A phenylalanine at the very beginning of the target chain is the landmark of this site, with side chains from several binder helices gathered around it. The target is a 2',3'-cyclic-nucleotide 2'-phosphodiesterase from Gammaproteobacteria, or possibly one domain of it, and its partner is a 93-residue minibinder. All the structures and binding outcomes described here come from computation, and none from measurement.

Target sequence: MTFRNAADLYLYPNTLVVVKASGKEVKEWLECSAGQFKQIDIHSNKPQSLINWDGFRTYNFDVIDGVNYQIDVSQPARYDGECQMVNPQAERIKNLTFNGKPVDPNATFLVATNNYRAYGGKFAGTGDSHIAFASPDENRAVLAAWIGAESKRAGEIHPAADNNWRLAPIHSNTDLDIRFETSPADKAAAFIKEKGQYPMNKVAADDIGFAIYQVDLSK

Starting binder: DYTPVVTEYGTARVPAGYPVLIVYQVSSSPIAAEANGNPSISGEGYLDYLDEQAEEMDEDELEEVEEIIEDANTPAEAIDAAIDFLRRLKRRR

Predicted complex (target, then binder):
């Protein structure tokens, strides 16, 4: 068995579940998800690791399509890796907009996710009291069809890879050395070169062979 | 009135009149991994790497990896747990 075969077959079927979440809950959901990243010390010129491997499970990093936002990793994380609030004054999610306007914290959104996220209750806007719709259908055929589609259709809502989020620029008087680990595969290097939102350059490999990239967040 | 929603998790018709958002996990979504130019752990890029590392595993290590896959709830969780196992294995050596 290969890992690719397991992932391609979706050995872990999940179902579509829609929750009701306020604009405030959408922001708090994203604030927990932003814990994926370590805080960057803007006064240090030493190498700094960006990915919070030890404190945050990578499968808990959610992106919410349909809003636009930035993640400011110079700020402390508002939530820990279990989505418990630890810094009530911290704010990483910046410029959160819907249709070009700031998200109204009192607006109601329908948020489509999977059963694992929706029933887990870990993230703001999730848990039993938020469930608006649950689908029993397995979604393998839907995923295959969706991967083939690249445009919105009139009258339908489709997820799209549209660069709806980015890491916020970090302005510092110090030359920051921000690094992250990712796949050493040629496919990943080609993707970073062609689609990267920031200057990113491979600078090393770690002790288990992951590629280490330096990223420029100054702009 | 209802609005159709199509996602990697399935399809639904939701009440019209509300804005609809869609959550996805970057490390498990082929589309997010291919289209998102942010620093991230790409599930697609890691699959080739993990398969190469599996060729170097002995029978006991492969059994442990198979248990990791069976215990995980999502492909992203399986990939993350397999990476953690690989880090622990190489640190033992």
């Amino acid at each position: 068995m290969t890992f690719r075969n397991a992932a391609d077959l979706y050995l872990y079927p999940n179902t579509l579940v829609v929750v009701k979440a306020s604009g405030k809950e959408v922001k708090e959901w994203l604030e927990c998800s932003a814990g994926q990243f370590k805080q960057i010390d803007i006064h240090s010129n030493k190498p700094q690791s960006l990915i919070n491997w030890d404190g945050f499970r990578t499968y808990n990093f959610d992106v919410i399509d349909g809003v636009n936002y930035q993640i400011d990793v110079s700020q402390p994380a508002r939530y820990d890796g279990e989505c418990q609030m630890v810094n009530p004054q911290a704010e990483r999610i910046k410029n959160l907009t819907f249709n070009g306007k700031p998200v109204d914290p009192n607006a109601t959104f329908l948020v489509a996710t999977n059963n694992y996220r929706a029933y887990g209750g870990k993230f703001a806007g999730t848990g039993d009291s938020h469930i608006a719709f649950a689908s029993p259908d397995e979604n393998r055929a839907v995923l295959a069809a969706w991967i083939g589609a690249e445009s919105k259709r009139a009258g339908e809502i489709h997820p799209a890879a549209d660069n709806n989020w980015r890491l916020a620029p970090i302005h510092s008087n110090t030359d920051l050395d921000i690094r992250f680990e990712t796949s050493p595969a040629d496919k990943a290097a080609a993707f970073i070169k062609e689609k990267g939102q920031y200057p990113m350059n491979k600078v090393a490999a770690d002790d288990i062979g992951f590629a280490i990239y330096q990223v420029d967040l100054s702009k | 009135d209802y609005t159709p929603v199509v996602t990697e998790y399935g399809t639904a018709r939701v009440p019209a009149g509300y804005p609809v958002l869609i959550v996805y996990q970057v490390s498990s979504s082929p589309i997010a991994a291919e289209a998102n130019g942010n620093p991230s752990i790409s599930g697609e890029g890691y699959l080739d790497y993990l398969d190469e590392q599996a060729e170097e595993m002995d029978e006991d290590e492969l059994e442990e990896v198979e248990e990791i896959i069976e215990d995980a709830n999502t492909p992203a969780e399986a990939i993350d747990a397999a990476i953690d196992f690989l880090r622990r294995l190489k640190r033992r050596r």

That phenylalanine is target F3, and binder L47, L50, V65, I69 and A82 all rest against it. Elsewhere, the binder's third strand forms backbone hydrogen bonds with the target's strands and sets L21 and V23 among largely hydrophobic residues. Each design below is made from, and compared with, the best one so far, called the template. At first this is the starting binder.

The first design makes the substitution A33->L in the binder's first helix, where the alanine only grazes target F191. The predicted effect is neutral, and the template stays. The leucine reaches target F180, F191, I192 and M200, a nonpolar group that should suit it, so the contacts do not explain the lack of benefit.

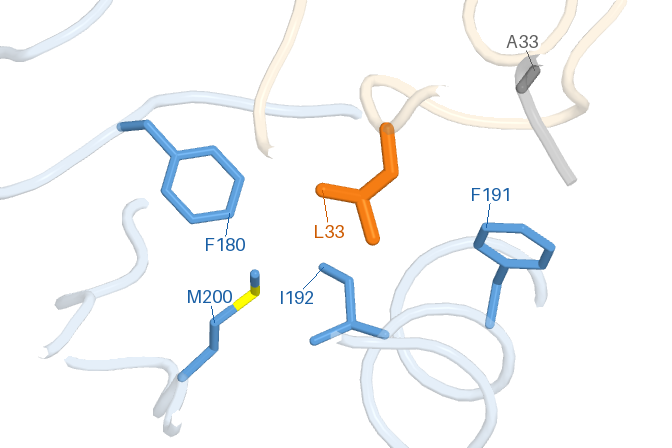
A33->L beside target F180, F191, I192 and M200 (blue), with the old side chain (gray) overlaid on the pose of the new one (orange). In every panel, a dashed line is a polar contact in that particular model; the description keeps to bonds found in a majority of the models.

The next design combines P19->F, N38->R and P75->I. Binder P19, in a loop, lies against target F98 and F109 and shares a backbone hydrogen bond with L110. Binder N38, in another loop, hydrogen-bonds to target W165 and Y198, while P75 in the fourth helix touches target A7, Y10 and Y12. The predicted effect is negative, and none of these substitutions is kept. The binder can no longer be placed reliably on the target, so there are no new contacts to interpret. Proline restricts the backbone, and losing two may loosen the fold, but the arginine could also be responsible.

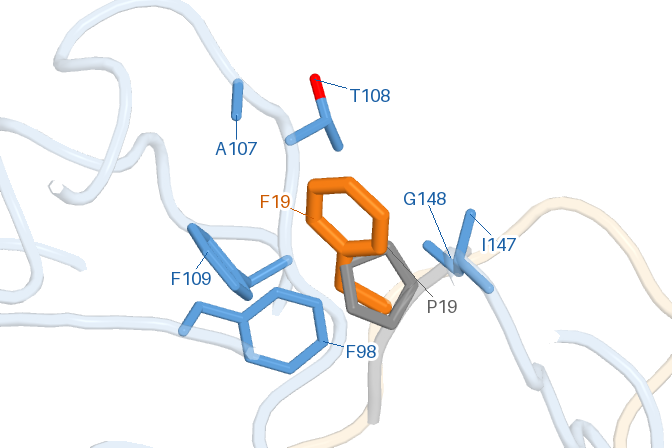
P19->F, with target residues including F98, T108, F109 and I147.

N38->W changes the same loop asparagine alone, replacing the side chain that bonds to target Y198 and the backbone of W165. The modelled interface holds level, and the template keeps N38. Tryptophan makes neither hydrogen bond and instead lies against target W165, L167 and Y198. Nonpolar contact may be compensating for polar contact, or the position may simply matter little.

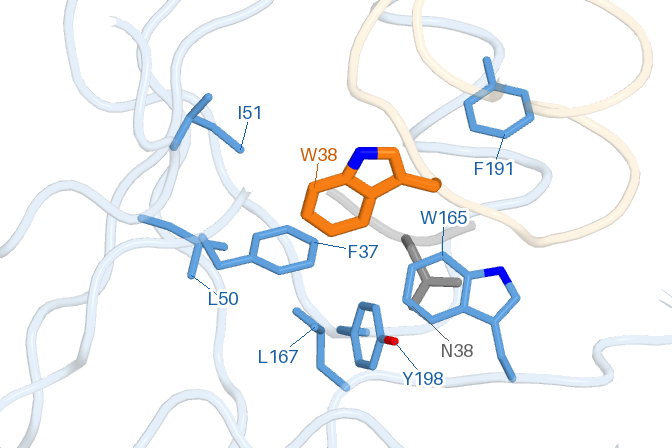
N38->W, with target residues including W165, L167, F191 and Y198.

In the binder's first helix, A35->G removes a methyl group from a residue that brushes target A161, N163 and F191. The prediction is essentially unchanged, so the alanine stays. Of those contacts, glycine retains only a faint one with target N163. They were probably too light for their loss to register.

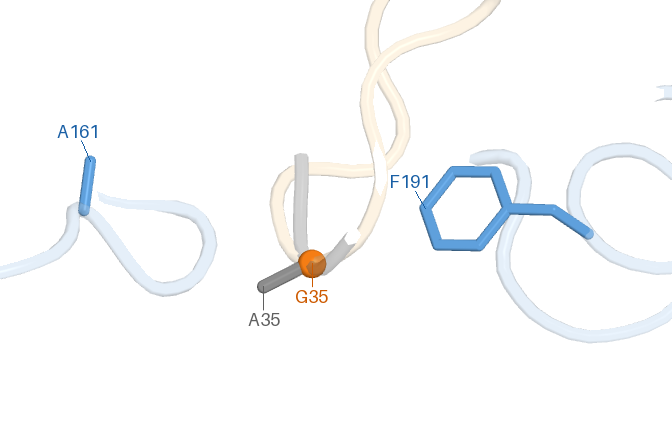
A35->G near target A161 and F191.

Another design brings together I41->R, G45->Y and N73->G. In the binder's second helix, I41 touches target W53 and T58, and the backbone of G45 hydrogen-bonds to target S183. Binder N73, in a loop, rests on target Y116. Together they have no appreciable predicted effect and are not carried forward. The arginine finds no lasting partner, while the tyrosine keeps the backbone bond and adds contact with target K187 and A188. The new glycine exchanges target Y116 for a backbone hydrogen bond to N14. Gains and losses may cancel, though this design cannot separate them.

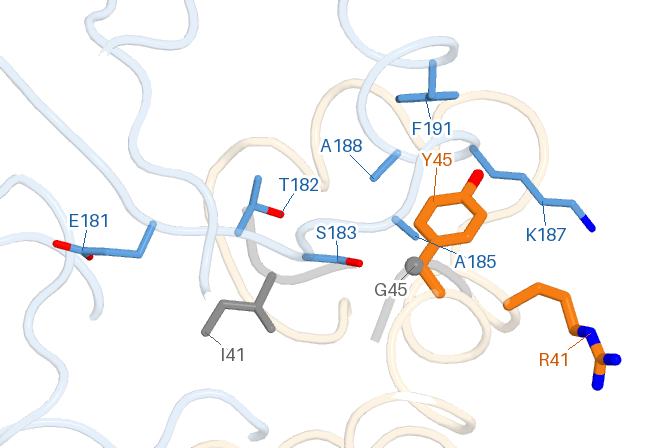
G45->Y and I41->R, with target residues including S183, K187, A188 and F191.

N38->D puts a negative charge on the binder residue that bonds to target W165 and Y198, with little change in shape. The modelled interface neither improves nor deteriorates, leaving the template as it is. Aspartate has no persistent contact with the target. Since both it and tryptophan give up the asparagine's hydrogen bonds without a net cost, those bonds appear dispensable.

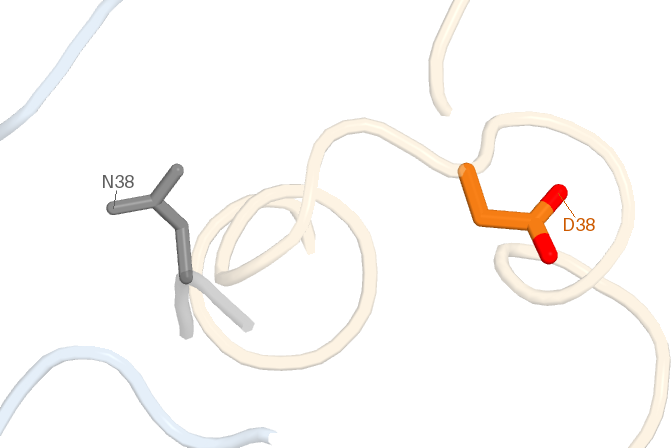
N38->D, with the old binder overlaid on the new pose and no target residue near enough to draw.

I22->N, I83->V and K90->Y come as a set. Binder I22, in the third strand, pairs its backbone with target D65 and touches H158 and P159. In the fourth helix, I83 meets target F210 and K90 meets target I208. The predicted effect is again neutral, and the set is dropped. Asparagine loses the side-chain contacts but preserves the backbone pairing, while valine and tyrosine keep their predecessors' partners. A likely reading is that position 22 contributes mainly through its backbone.

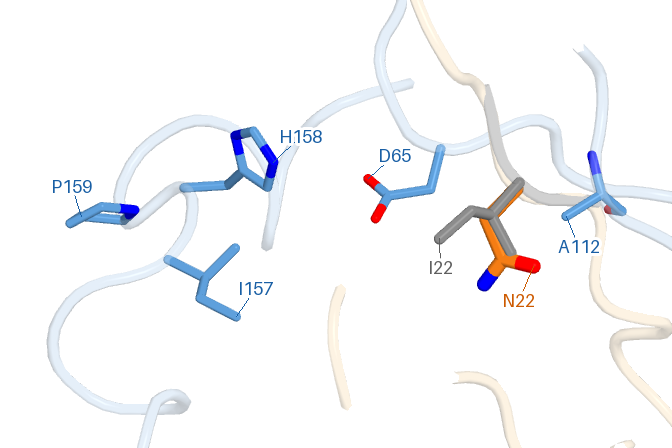
I22->N, with target D65, A112, I157, H158 and P159.

A81->K lengthens a residue of the binder's fourth helix that has no regular contact with the target. The modelled interface improves, and this design becomes the template. The lysine only skims target R57 and Y59, and a nearby arginine is not an obvious partner for another positive charge. Farther away, binder V14 and P15 take over from A12 against target F133, and binder N73 gains a backbone hydrogen bond to target N14. The benefit may be indirect, as the lysine's own contacts do not account for it.

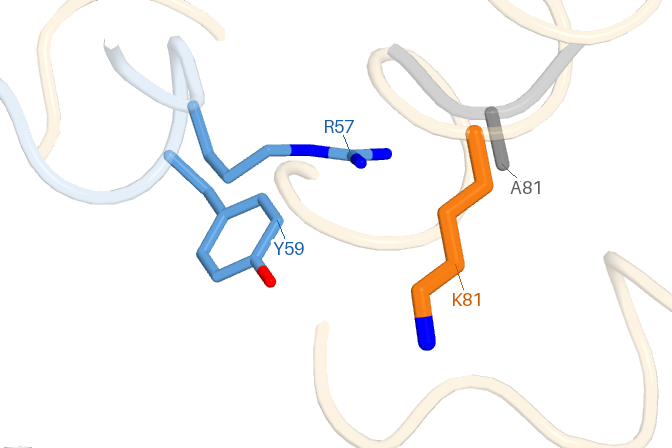
A81->K near target R57 and Y59.

G45->F returns to the second-helix glycine whose backbone bonds to target S183. Here the predicted effect is positive, and F45 joins K81 in the template. The backbone bond survives, and the ring settles against target K187, A188 and F191. Next door, binder Y46 gains a hydrogen bond to target T182. The ring probably helps by covering nonpolar surface on a target helix, including the hydrocarbon stem of the lysine. Tyrosine reached part of this patch earlier without a net gain, perhaps because it missed F191 or because its companion substitutions offset it.

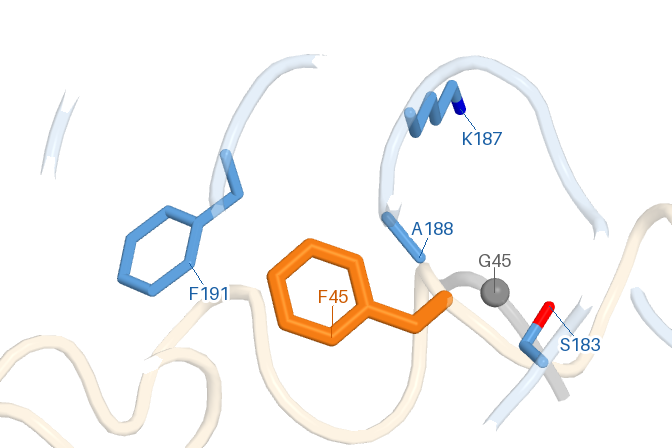
G45->F, with target S183, K187, A188 and F191.

In the binder's first strand, V5->K replaces a valine in light contact with target A112 and I157. The modelled interface deteriorates, so the valine is retained. Lysine makes no stable contact, and binder Y9 loses its hold on target N14 along with its hydrogen bonds to L16 and N114. Valine's branched side chain favors strand geometry, so it may help position the loop that carries Y9. A residue can matter even when it hardly meets the target.

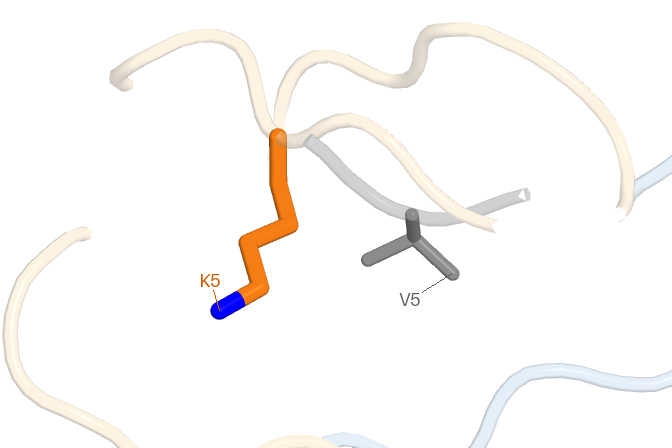
V5->K, with the old binder superimposed on the new pose and no target residue within drawing range.

One position earlier, P4->Y replaces a proline that touches target E156 and pairs its backbone with I157. There is little predicted difference, and the template keeps P4. Tyrosine preserves those interactions, extends to target I147 and A154, and adds a backbone bond to G155. Why this brings no advantage is not apparent from the contacts.

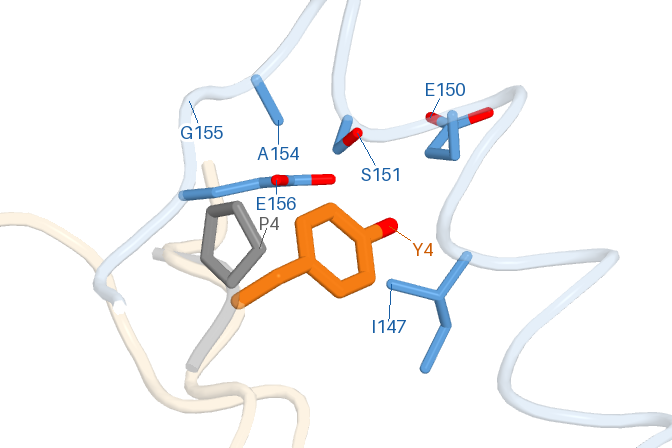
P4->Y, with target residues including I147, A154, G155 and E156.

The next design carries T11->Y, S28->G and L86->V. Binder T11, in the second strand, lies against target V142. The backbone of binder S28, in a loop, hydrogen-bonds to target T58, and L86 in the fourth helix just reaches target I208. Their joint predicted effect is positive, and all three enter the template. The tyrosine makes a backbone hydrogen bond to target S135, the glycine sits loosely by target W53 and T58, and the valine still grazes I208. Binder T7 also gains contact with target L16. A larger strand residue or a more flexible loop might seat the binder better, but no single substitution can be credited.

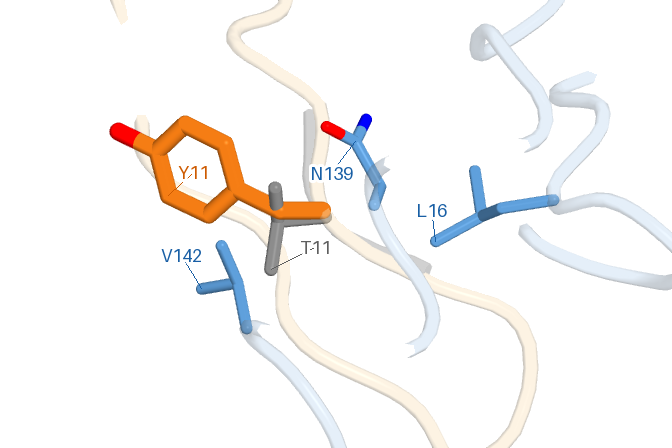
T11->Y, with target L16, N139 and V142.

A33->D revisits the first-helix alanine, which in the current template has no consistent target contact. The modelled interface is about as good as before, and A33 remains. Aspartate lightly touches target F191, and binder V6 picks up target L143. With neither leucine nor aspartate shifting the outcome, this position seems tolerant of very different chemistry.

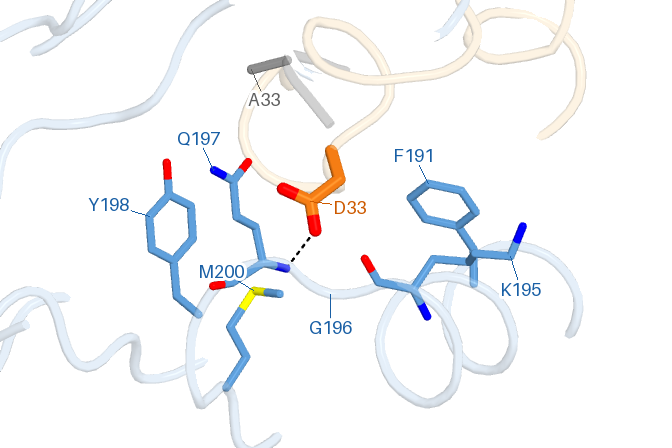
A33->D near target F191, K195, Y198 and M200, with the old binder overlaid on the new pose.

V86->L restores the original residue in the binder's fourth helix, where valine makes marginal contact with target I208. With this substitution the modelled interface improves, and the template takes back L86. Leucine's contact with I208 is just as marginal. Elsewhere, binder V6 gains target I147 and binder I31 gains target F37 and L50, while binder Q25 loses a hydrogen bond to target N114. Leucine suits helices better than valine does, so it may act by supporting the binder's own fold. The result also suggests that the earlier joint gain came from T11->Y, S28->G or both.

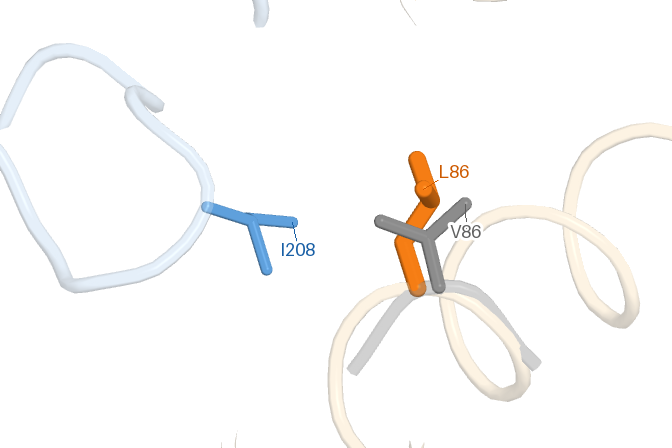
V86->L beside target I208.

In the second helix, Y46->H replaces a binder tyrosine that hydrogen-bonds to target T182 and rests on S183 and F210. The predicted effect is negative, and the tyrosine stays. Histidine still touches target S183 and F210, but the bond to T182 is gone. Its shorter side chain probably cannot span the same distance, although contacts also shift elsewhere and may contribute.

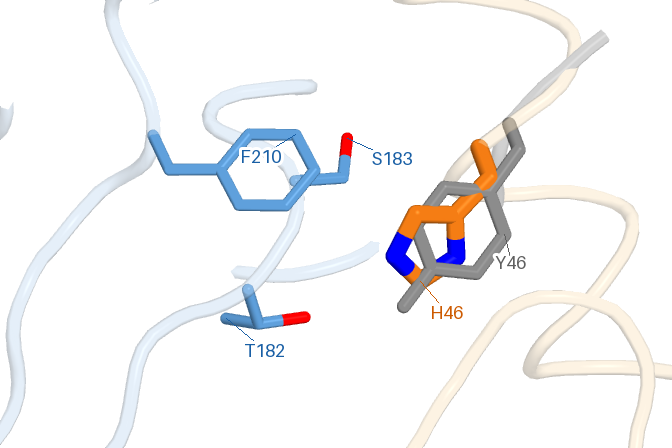
Y46->H, with target T182, S183 and F210.

G10->Y, Y24->I and Q25->F all fall in the binder's strands. G10, in the second, sits lightly against target L16, L143 and I147. In the third, Y24 pairs its backbone with target V63 and touches D65, while Q25 lies on target Y59 and hydrogen-bonds to its backbone. The modelled interface deteriorates sharply, and the template is unchanged. The new tyrosine meets target H158, the isoleucine keeps the old contacts, and the phenylalanine leaves target Y59 for D62, N114 and R117. Binder T7 and Y9 also lose contacts along target N14 to L16. A nonpolar ring among polar residues could be costly, as could crowding where glycine once left room, but the causes cannot be separated.

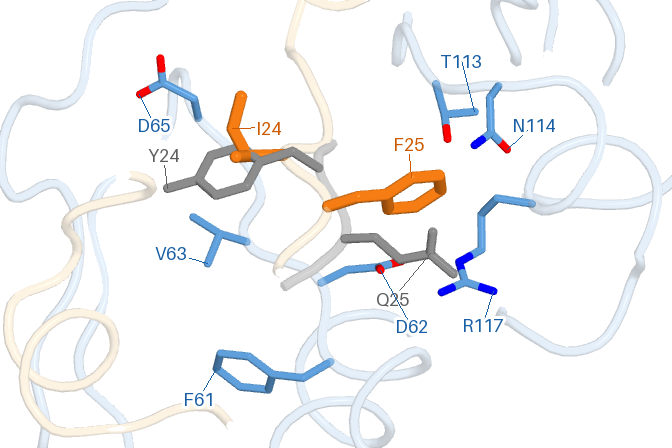
Q25->F and Y24->I, with target residues including D62, V63, D65, N114 and R117.

The best design of the series is the template reached with V86->L. It differs from the start by T11->Y, S28->G, G45->F and A81->K, and their combined predicted effect is strongly positive. Its interface is modelled with confidence, and in it binder Y11 rests on target L143 and W146.

Best design: DYTPVVTEYGYARVPAGYPVLIVYQVSGSPIAAEANGNPSISGEFYLDYLDEQAEEMDEDELEEVEEIIEDANTPAEAIDKAIDFLRRLKRRR

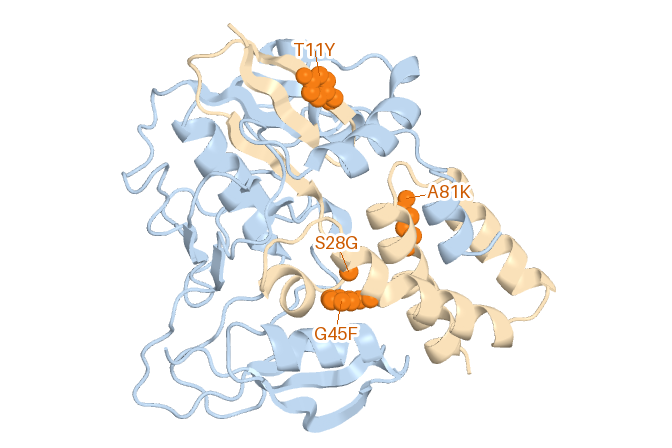
The whole complex, with the target pale blue, the binder pale orange and the side chains that differ from the start as orange spheres.

The predictions favor a binder that combines strand pairing with broad nonpolar coverage. In the best design, binder residues 19 and 21 to 24 make backbone bonds to the target's strands, with hydrophobic L21 and V23 tucked against them. Binder L47, L50, V65, I69 and A82 surround target F3, and acidic E44 and D48 pair with target R4. Most of these positions were never varied, so their importance is inferred from the modelled structure.

Among the binder positions tested, the predictions favor phenylalanine at 45 to cover target K187, A188 and F191, and tyrosine at 46 to reach target T182. They also prefer valine at 5, lysine at 81 and leucine at 86, probably for indirect reasons, and tyrosine at 11 together with glycine at 28. Positions 33, 35 and 38 tolerate the single substitutions tried but gain nothing from them. The predictions argue against lysine at 5, histidine at 46 and valine at 86, and against the combinations that replace prolines 19 and 75 or put large rings at 10 and 25.